# Exploring an antibody interface with a putative Se/S carrier protein

The target is a putative Se/S carrier protein-like domain-containing protein from Syntrophomonadaceae.

Target sequence: MSNLIKAEKYALFTFNTTSHALKAEKVLKALGAEFLIVPTLREISSSCGLSVKLSWENIEKYYNDLLENKVPVEGVFRVEKEGKKNNITKIEMA

Starting antibody Fv, numbered sequentially along each chain: VH: EVQLVQSGPEVKKPGASIKVSCRASGYTFTSSSITWVRQAPGQGLEWMGWINPRSGSTNSAQKFQGRVTMTTDTSTSTAYMEVRSLRSDDTAVYYCARNPSPDDPSDNKVYWGQGTLVTVSS VL: DIVMTQSPLSLPVTLGQPASISCRSSRGFDDDDGDTDLNWFQQRPGQSPRRLIHNASKRDSGVPDRFSGSGSRTDFTLKISRVEAEDVGVYYCMQKDILSATFGQGTKVEIK

Predicted complex (target, then binder):
């Protein structure tokens, strides 16, 4: 599915602060990335209520770009919708 | 120790292209970004652009957009910066610099190449 | 674009005396965490640049403690507490912004 809004498989980046989430948005826009800013899923414990939603294949690329631009990412998650529930897996980044 | 070794000096005519190489050693090439800076004779430093070798993402200063291409070859740990449609005011020493790795909290030093003099004259 | 304005552009100094270089940006960019990506560089005659200070006030490894940086938002200062002969060169501030950066014009420090 090419539309990230409707994606049933996607990734989330979470952040420690709203300021980090907003900086991530600015960096990703400047890179021309495909992403959305979304409310953090209720199933995820996070310090900030904003998350970056992106496709699974872009996790490593944009995680590293954020790191290089001094945007710390609190957590990285793969989300897969299974019926009415979300299957959420936390990814450990190297 | 970290080293950046750049290609040698070049003389070009207006309208030509130049591709400067920057070979890195002494660290994991993909662990940090590379910045390109130039300095015209007797002038100050000018930021040209940035490349992340792991992602391939780049950004360049507005005045160079459309004329500058930055690339890397991770198999040889080499960064490249190409300037097309050279003009006489592109005459400068071109530097590459390795930024500190965000993965290593003890890394807070920028390492520089030796510079590459590019002279553009008829 | 951000413009970085340094003053003075030329700074003759006496050995052993303090020196101070000012840098003003046309726009501040980080104010939530106090994270200011303002850097100071030294370029000795005939050499590649060397970063002295990052994040406005943090010295890089191997930089003598006679160098200090201060300031916030739009106004920044580099100080040399006791100038030594090896401090001759040109000093640049640089503000990093989203995926980009801008150098000041440089301040030439030379011994009287």
């Amino acid at each position: 599915m090419s539309n990230l809004i409707k994606a049933e498989k996607y990734a989330l980046f979470t952040f420690n602060t709203t300021s980090h989430a907003l900086k991530a948005e600015k960096v990703l826009k400047a890179l021309g990335a495909e992403f959305l800013i979304v409310p953090t899923l209720r199933e995820i414990s996070s310090s900030c209520g904003l998350s970056v939603k992106l496709s699974w294949e872009n996790i490593e690329k944009y995680y590293n770009d954020l790191l290089e631009n001094k945007v710390p990412v609190e957590g990285v998650f793969r989300v897969e919708k299974e019926g009415k529930k979300n299957n959420i897996t936390k990814i450990e980044m190297a | 120790e970290v080293q950046l070794v750049q290609s040698g000096p070049e003389v070009k005519k207006p309208g030509a292209s130049i591709k400067v190489s920057c070979r890195a050693s002494g660290y994991t090439f993909t662990s940090s970004s590379i910045t390109w800076v130039r300095q015209a004779p007797g002038q100050g430093l000018e930021w040209m652009g940035w490349i992340n070798p792991r992602s391939g993402s780049t950004n360049s200063a507005q005045k160079f957009q459309g004329r500058v291409t930055m690339t890397t070859d991770t198999s040889t740990s080499t960064a490249y910066m190409e300037v097309r449609s050279l003009r006489s005011d592109d005459t400068a020493v071109y530097y590459c610099a390795r930024n500190p790795s965000p993965d290593d909290p003890s890394d807070n030093k920028v390492y520089w190449g030796q510079g590459t003099l590019v002279t553009v004259s008829s | 674009d951000i413009v970085m304005t340094q003053s003075p552009l030329s700074l003759p100094v006496t050995l052993g005396q303090p020196a101070s270089i000012s840098c003003r940006s046309s726009r501040g960019f980080d104010d939530d965490d106090g994270d200011t990506d303002l850097n100071w560089f030294q370029q000795r005659p005939g050499q590649s640049p060397r970063r002295l200070i990052h994040n406005a006030s943090k010295r890089d490894s191997g930089v003598p403690d006679r160098f200090s940086g201060s300031g916030s938002r739009t106004d920044f200062t580099l100080k040399i507490s006791r100038v030594e002969a090896e401090d001759v060169g040109v000093y640049y501030c640089m503000q990093k912004d989203i995926l980009s950066a801008t150098f000041g014009q440089g301040t030439k420090v030379e011994i009287k």

Every structure and outcome here reflects a computer's prediction of the interface, and none was measured in a lab.

## 1. Heavy-chain S33->D + S57->T

In the starting design, our first baseline, heavy-chain S33 hydrogen-bonds to target E68, partly through a backbone contact. Heavy-chain S57 hydrogen-bonds to target D65. Predicted affinity for this candidate goes down sharply.

The complex cannot be modelled reliably, so there are no new contacts to read. An aspartate facing a glutamate may be repelled, but the paired swaps leave the cause open.

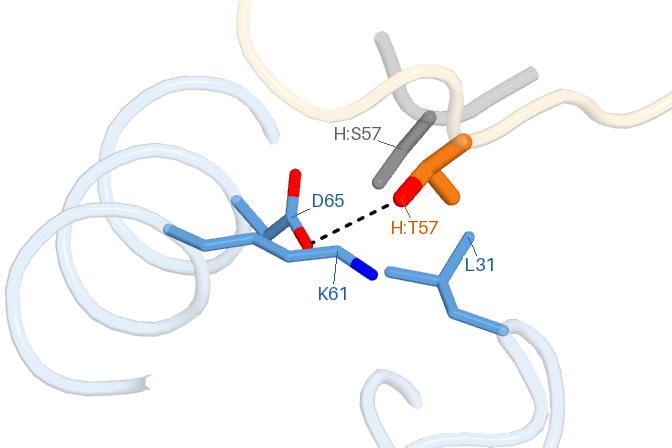
Heavy-chain S57->T near target L31, K61 and D65, with the old side chain in gray, the new one in orange and target residues in blue. The close-ups each come from a single predicted structure, whose polar contacts are dashed; some don't hold up in repeat predictions, and the text doesn't count them.

## 2. Light-chain L99->E

Light-chain L99, in CDR-L3, rests against target A30 and L31. Were the binder to take on glutamate here, the predicted result would be a large loss of binding.

Again, no trustworthy binding position emerges. Alanine and leucine offer a carboxylate nothing to replace the water it must shed, which probably makes this patch a poor home for a charge.

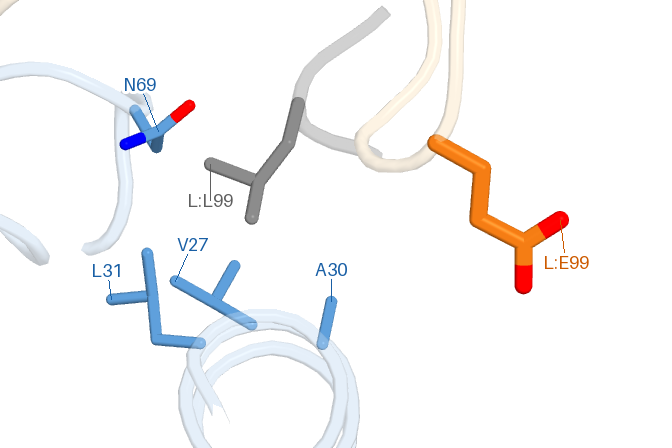
Light-chain L99->E, overlaid on the earlier pose, with target V27, A30, L31 and N69.

## 3. Heavy-chain D103->R

Heavy-chain D103, in CDR-H3, only grazes target L67. With arginine in its place, computed affinity increases relative to the baseline.

R103 lies against L67 and hydrogen-bonds to target N64. Arginine likely suits the spot because its long stem can cover a leucine while its tip reaches a polar partner. This candidate becomes the baseline.

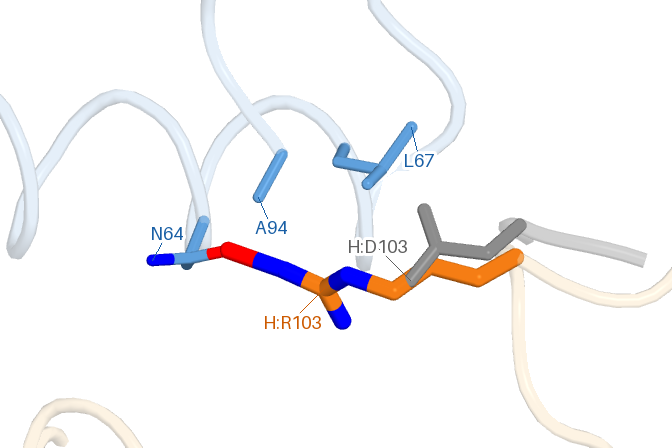
Heavy-chain D103->R with target N64, L67 and A94.

## 4. Heavy-chain S33->F + light-chain D37->N

Heavy-chain S33 hydrogen-bonds to target E68, and light-chain D37 forms a salt bridge with target K70. The prediction places this pair of swaps far below the baseline.

F33 keeps the backbone bond and packs against target E68 and N69, while N37 holds K70 by a neutral hydrogen bond. Heavy-chain S55 and S57 lose their bonds to target K61, and light-chain N55 loses its bond to K70. The missing charge pair, the ring's bulk or both could be responsible.

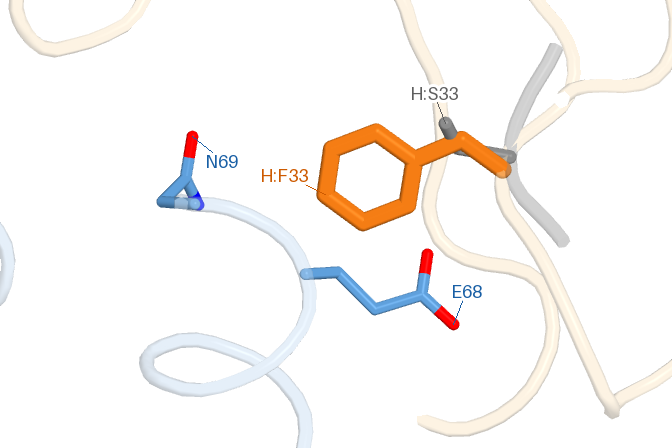
Heavy-chain S33->F with target E68 and N69.

## 5. Heavy-chain S55->T + light-chain D33->L

Heavy-chain S55, in CDR-H2, touches target K61 and hydrogen-bonds to K61 and D65. Light-chain D33 has no lasting partner in the baseline. Predicted affinity for the combination goes up.

T55 preserves the serine's bonds and adds packing against D65, while L33 settles against target S19 and H20. Added surface contact may outweigh the loss of a salt bridge between heavy-chain R54 and target E60, though neither swap can be credited alone. Both are carried forward.

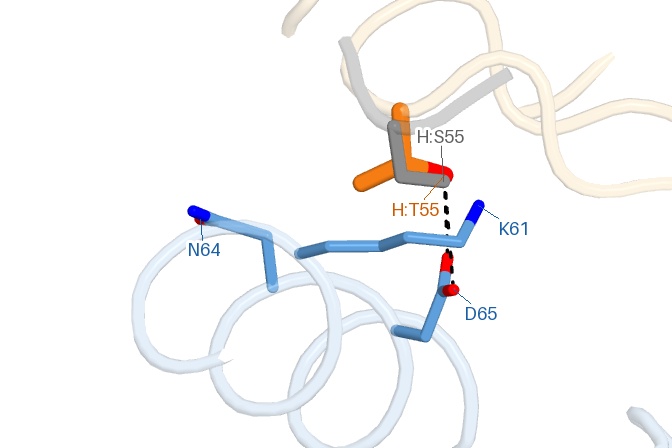
Heavy-chain S55->T with target K61, N64 and D65.

## 6. Heavy-chain W50->D + light-chain I98->D

Heavy-chain W50 lightly brushes target L31, D65, E68 and N69. Light-chain I98 packs against target K26 and V27. Adopting both aspartates would bring a large loss of predicted binding.

Neither keeps a stable contact with the target. The binder shifts, heavy-chain S33 lets go of E68, and heavy-chain R54 pairs with D65 and E68. Those new salt bridges apparently cannot make up for trading hydrophobic side chains for short, charged ones.

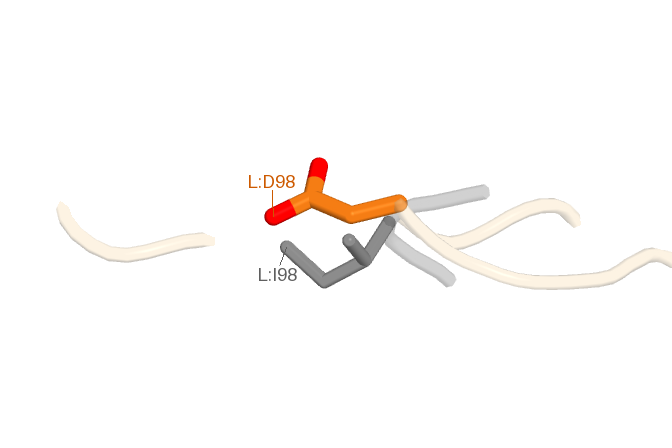
Light-chain I98->D, with the old binder overlaid on the new pose and no target residue near enough to draw.

## 7. Heavy-chain T55->Y

Heavy-chain T55 both packs against and hydrogen-bonds to target K61 and D65. With tyrosine here, modelled affinity decreases relative to the baseline.

Y55 lies across target E60, K61 and N64 without the threonine's hydrogen bonds, and heavy-chain N52 also loses its bond to D65. Tyrosine has a hydroxyl too, but probably holds it too far out to do the job of serine or threonine.

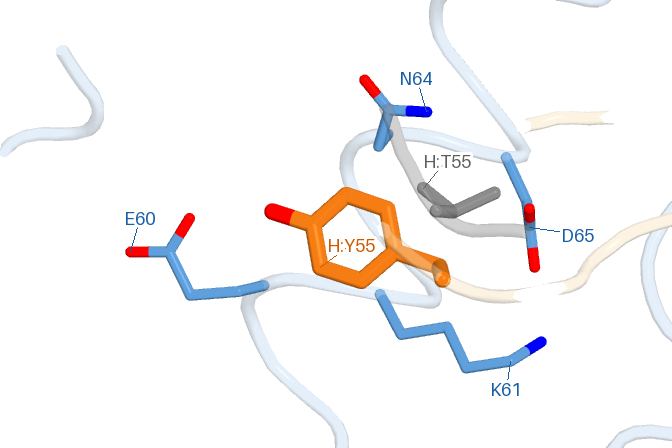
Heavy-chain T55->Y with target E60, K61, N64 and D65.

## 8. Heavy-chain S33->K

Heavy-chain S33 now packs against target E68 as well as hydrogen-bonding to it. The prediction puts lysine about level with the baseline.

You might expect a salt bridge with E68, but K33 hydrogen-bonds to target N69 instead. Light-chain L33 and L99 gain contact with target K23 and N69, respectively. Gains and losses seem to cancel, and the baseline keeps its serine.

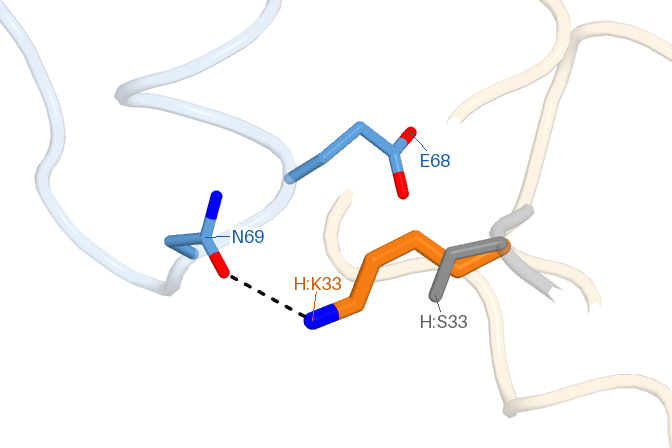
Heavy-chain S33->K with target E68 and N69.

## 9. Heavy-chain N52->H + R54->H

In CDR-H2, heavy-chain N52 hydrogen-bonds to target D65, and heavy-chain R54 leans on target N64. Predicted affinity for the double histidine candidate goes down.

H52 packs against target E68, while H54 touches and hydrogen-bonds to target E60. Across the interface, light-chain L99 slips off target L31. The rings find partners, but perhaps less useful ones than D65 and N64; their separate effects are unknown.

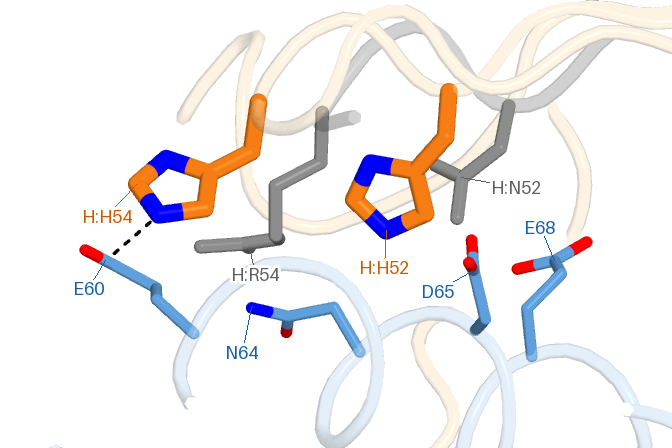
Heavy-chain N52->H + R54->H with target E60, N64, D65 and E68.

## 10. Heavy-chain S31->T + S33->H

Both serines sit in heavy-chain CDR-H1. S31 makes only glancing contact with target E68, whereas S33 packs against it and hydrogen-bonds to it. Making both swaps would improve predicted binding.

T31 remains marginal, and H33 packs against E68 without the serine's bonds. Heavy-chain S101 now hydrogen-bonds to E68, while heavy-chain P102 loses contact with it. This rearrangement may hold the glutamate better, although the candidate does not separate the swaps. Both enter the baseline.

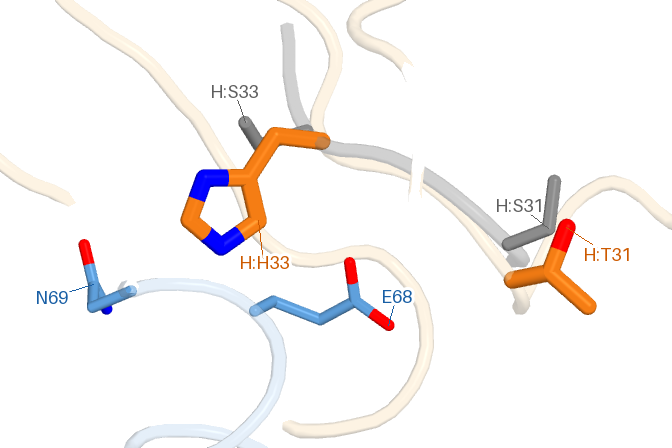
Heavy-chain S31->T + S33->H with target E68 and N69.

## 11. Heavy-chain H33->D

Heavy-chain H33 rests against target E68. With aspartate substituted, computed affinity falls far below that of the baseline.

D33 puts a negative charge beside E68, and light-chain L99 loses contact with target N69. Repulsion is the likely explanation. Because this swap comes alone, it also suggests that D33 could account for the first candidate's drop.

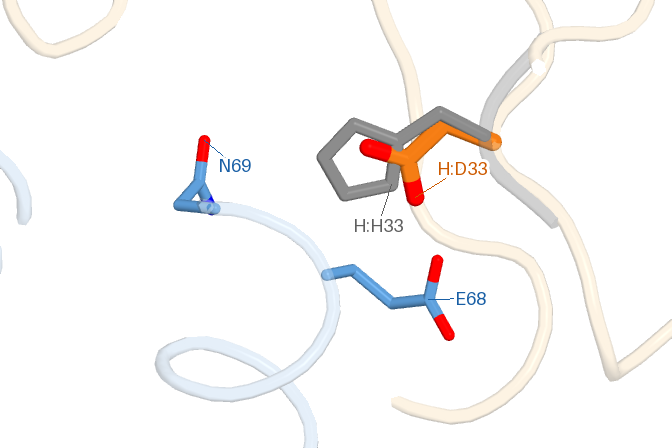
Heavy-chain H33->D with target E68 and N69.

## 12. Light-chain I98->V

Light-chain I98, in CDR-L3, packs against target K26 and V27. The prediction places valine above the baseline.

V98, shorter by one carbon but still branched and hydrophobic, keeps V27 and gives up K26. A slightly easier fit is possible, but the contacts alone do not explain the gain. Valine is carried forward.

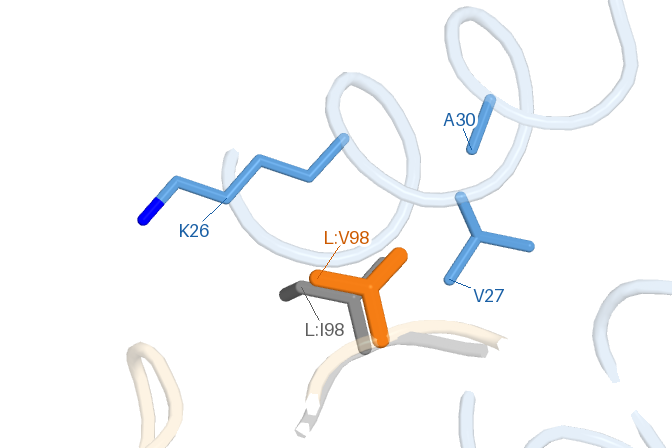
Light-chain I98->V with target K26, V27 and A30.

## 13. Heavy-chain S57->R + light-chain D31->Y

Heavy-chain S57 hydrogen-bonds to target K61 and D65. Light-chain D31 packs against target K23 and forms a salt bridge with it. Predicted affinity for this candidate drops steeply.

R57 gains a salt bridge with D65 and a bond to the backbone of target L31, but brings positive charge close to K61. Heavy-chain N52 and T55 lose their bonds to D65. Y31 still touches K23 but cannot pair with its charge. Either the disrupted network or the lost salt bridge could be costly.

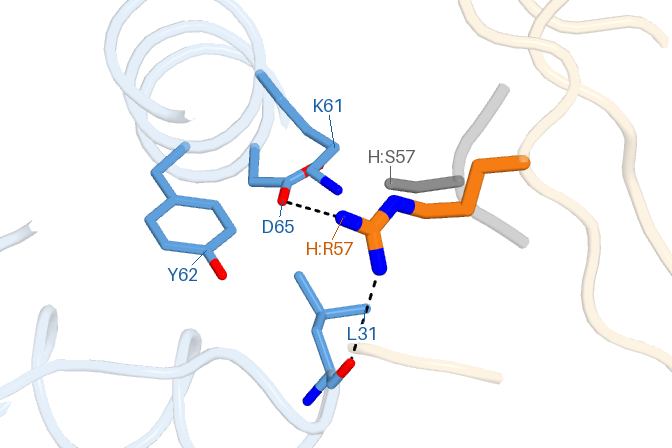
Heavy-chain S57->R with target L31, K61, Y62 and D65.

## 14. Heavy-chain H33->S

This swap restores the starting serine where heavy-chain H33 packs against target E68, leaving heavy-chain T31 in place. The expected result is a loss of binding.

S33 recovers its hydrogen bonds to E68, but heavy-chain S101 loses its own. The comparison shows that the prediction prefers histidine to serine in this background, perhaps because the ring helps position E68 for S101. A residue's own hydrogen bonds are thus an incomplete guide to its value.

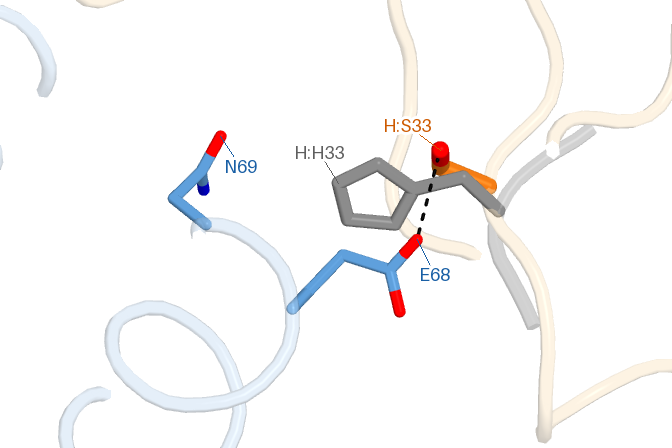
Heavy-chain H33->S with target E68 and N69.

## 15. Light-chain D37->K

Light-chain D37, in CDR-L1, forms a salt bridge with target K70. With the charge reversed, modelled affinity decreases greatly relative to the baseline.

K37 loses that bridge and sits near another target lysine, K23. Attraction has probably given way to repulsion. The asparagine candidate is also consistent with a need for negative charge here, though it carried a second swap.

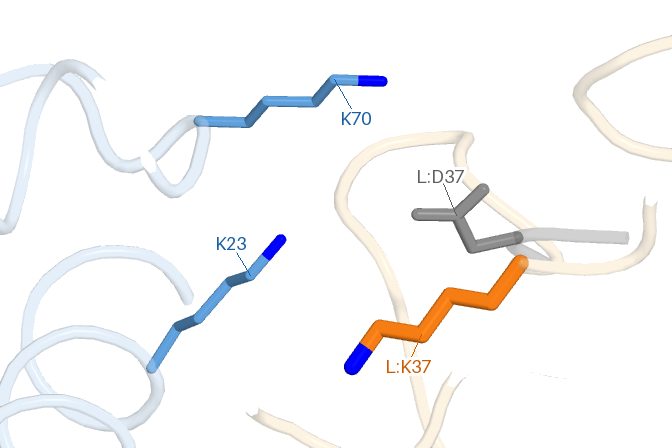
Light-chain D37->K with target K23 and K70.

## What the predictions favor

Candidate 12 is the best overall, with a confidently modelled interface and predicted binding far better than at the start. It carries heavy-chain S31->T + S33->H + S55->T + D103->R and light-chain D33->L + I98->V.

Final sequence: VH: EVQLVQSGPEVKKPGASIKVSCRASGYTFTTSHITWVRQAPGQGLEWMGWINPRTGSTNSAQKFQGRVTMTTDTSTSTAYMEVRSLRSDDTAVYYCARNPSPRDPSDNKVYWGQGTLVTVSS VL: DIVMTQSPLSLPVTLGQPASISCRSSRGFDDDLGDTDLNWFQQRPGQSPRRLIHNASKRDSGVPDRFSGSGSRTDFTLKISRVEAEDVGVYYCMQKDVLSATFGQGTKVEIK

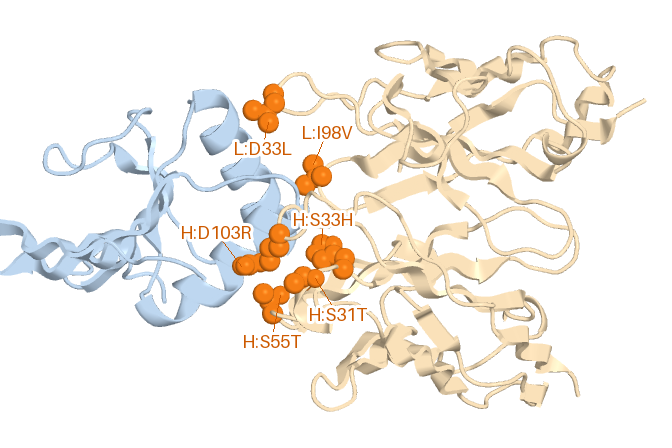
The final complex, with the target in pale blue, the binder in pale orange and side chains that differ from the start as orange spheres.

Along the target helix bearing K61, N64, D65 and E68, the predictions favor compact polar partners: heavy-chain N52, T55 and S57 around D65, with heavy-chain H33 and S101 at E68. Longer arginines fit at heavy-chain 54, reaching target E60 and N64, and at heavy-chain 103, spanning target N64, L67 and the backbone of A94.

On the light chain, they favor hydrophobic V98 and L99 against target V27, A30 and L31. Acidic light-chain D31, D32 and D37 meet target K23, K26 and K70, respectively, while light-chain L33 covers target S19, H20 and K23.

The clearest things to avoid, each tested alone, are an acid at heavy-chain 33 or light-chain 99, a lysine at light-chain 37, and a tyrosine in place of the small hydroxyl-bearing residue at heavy-chain 55.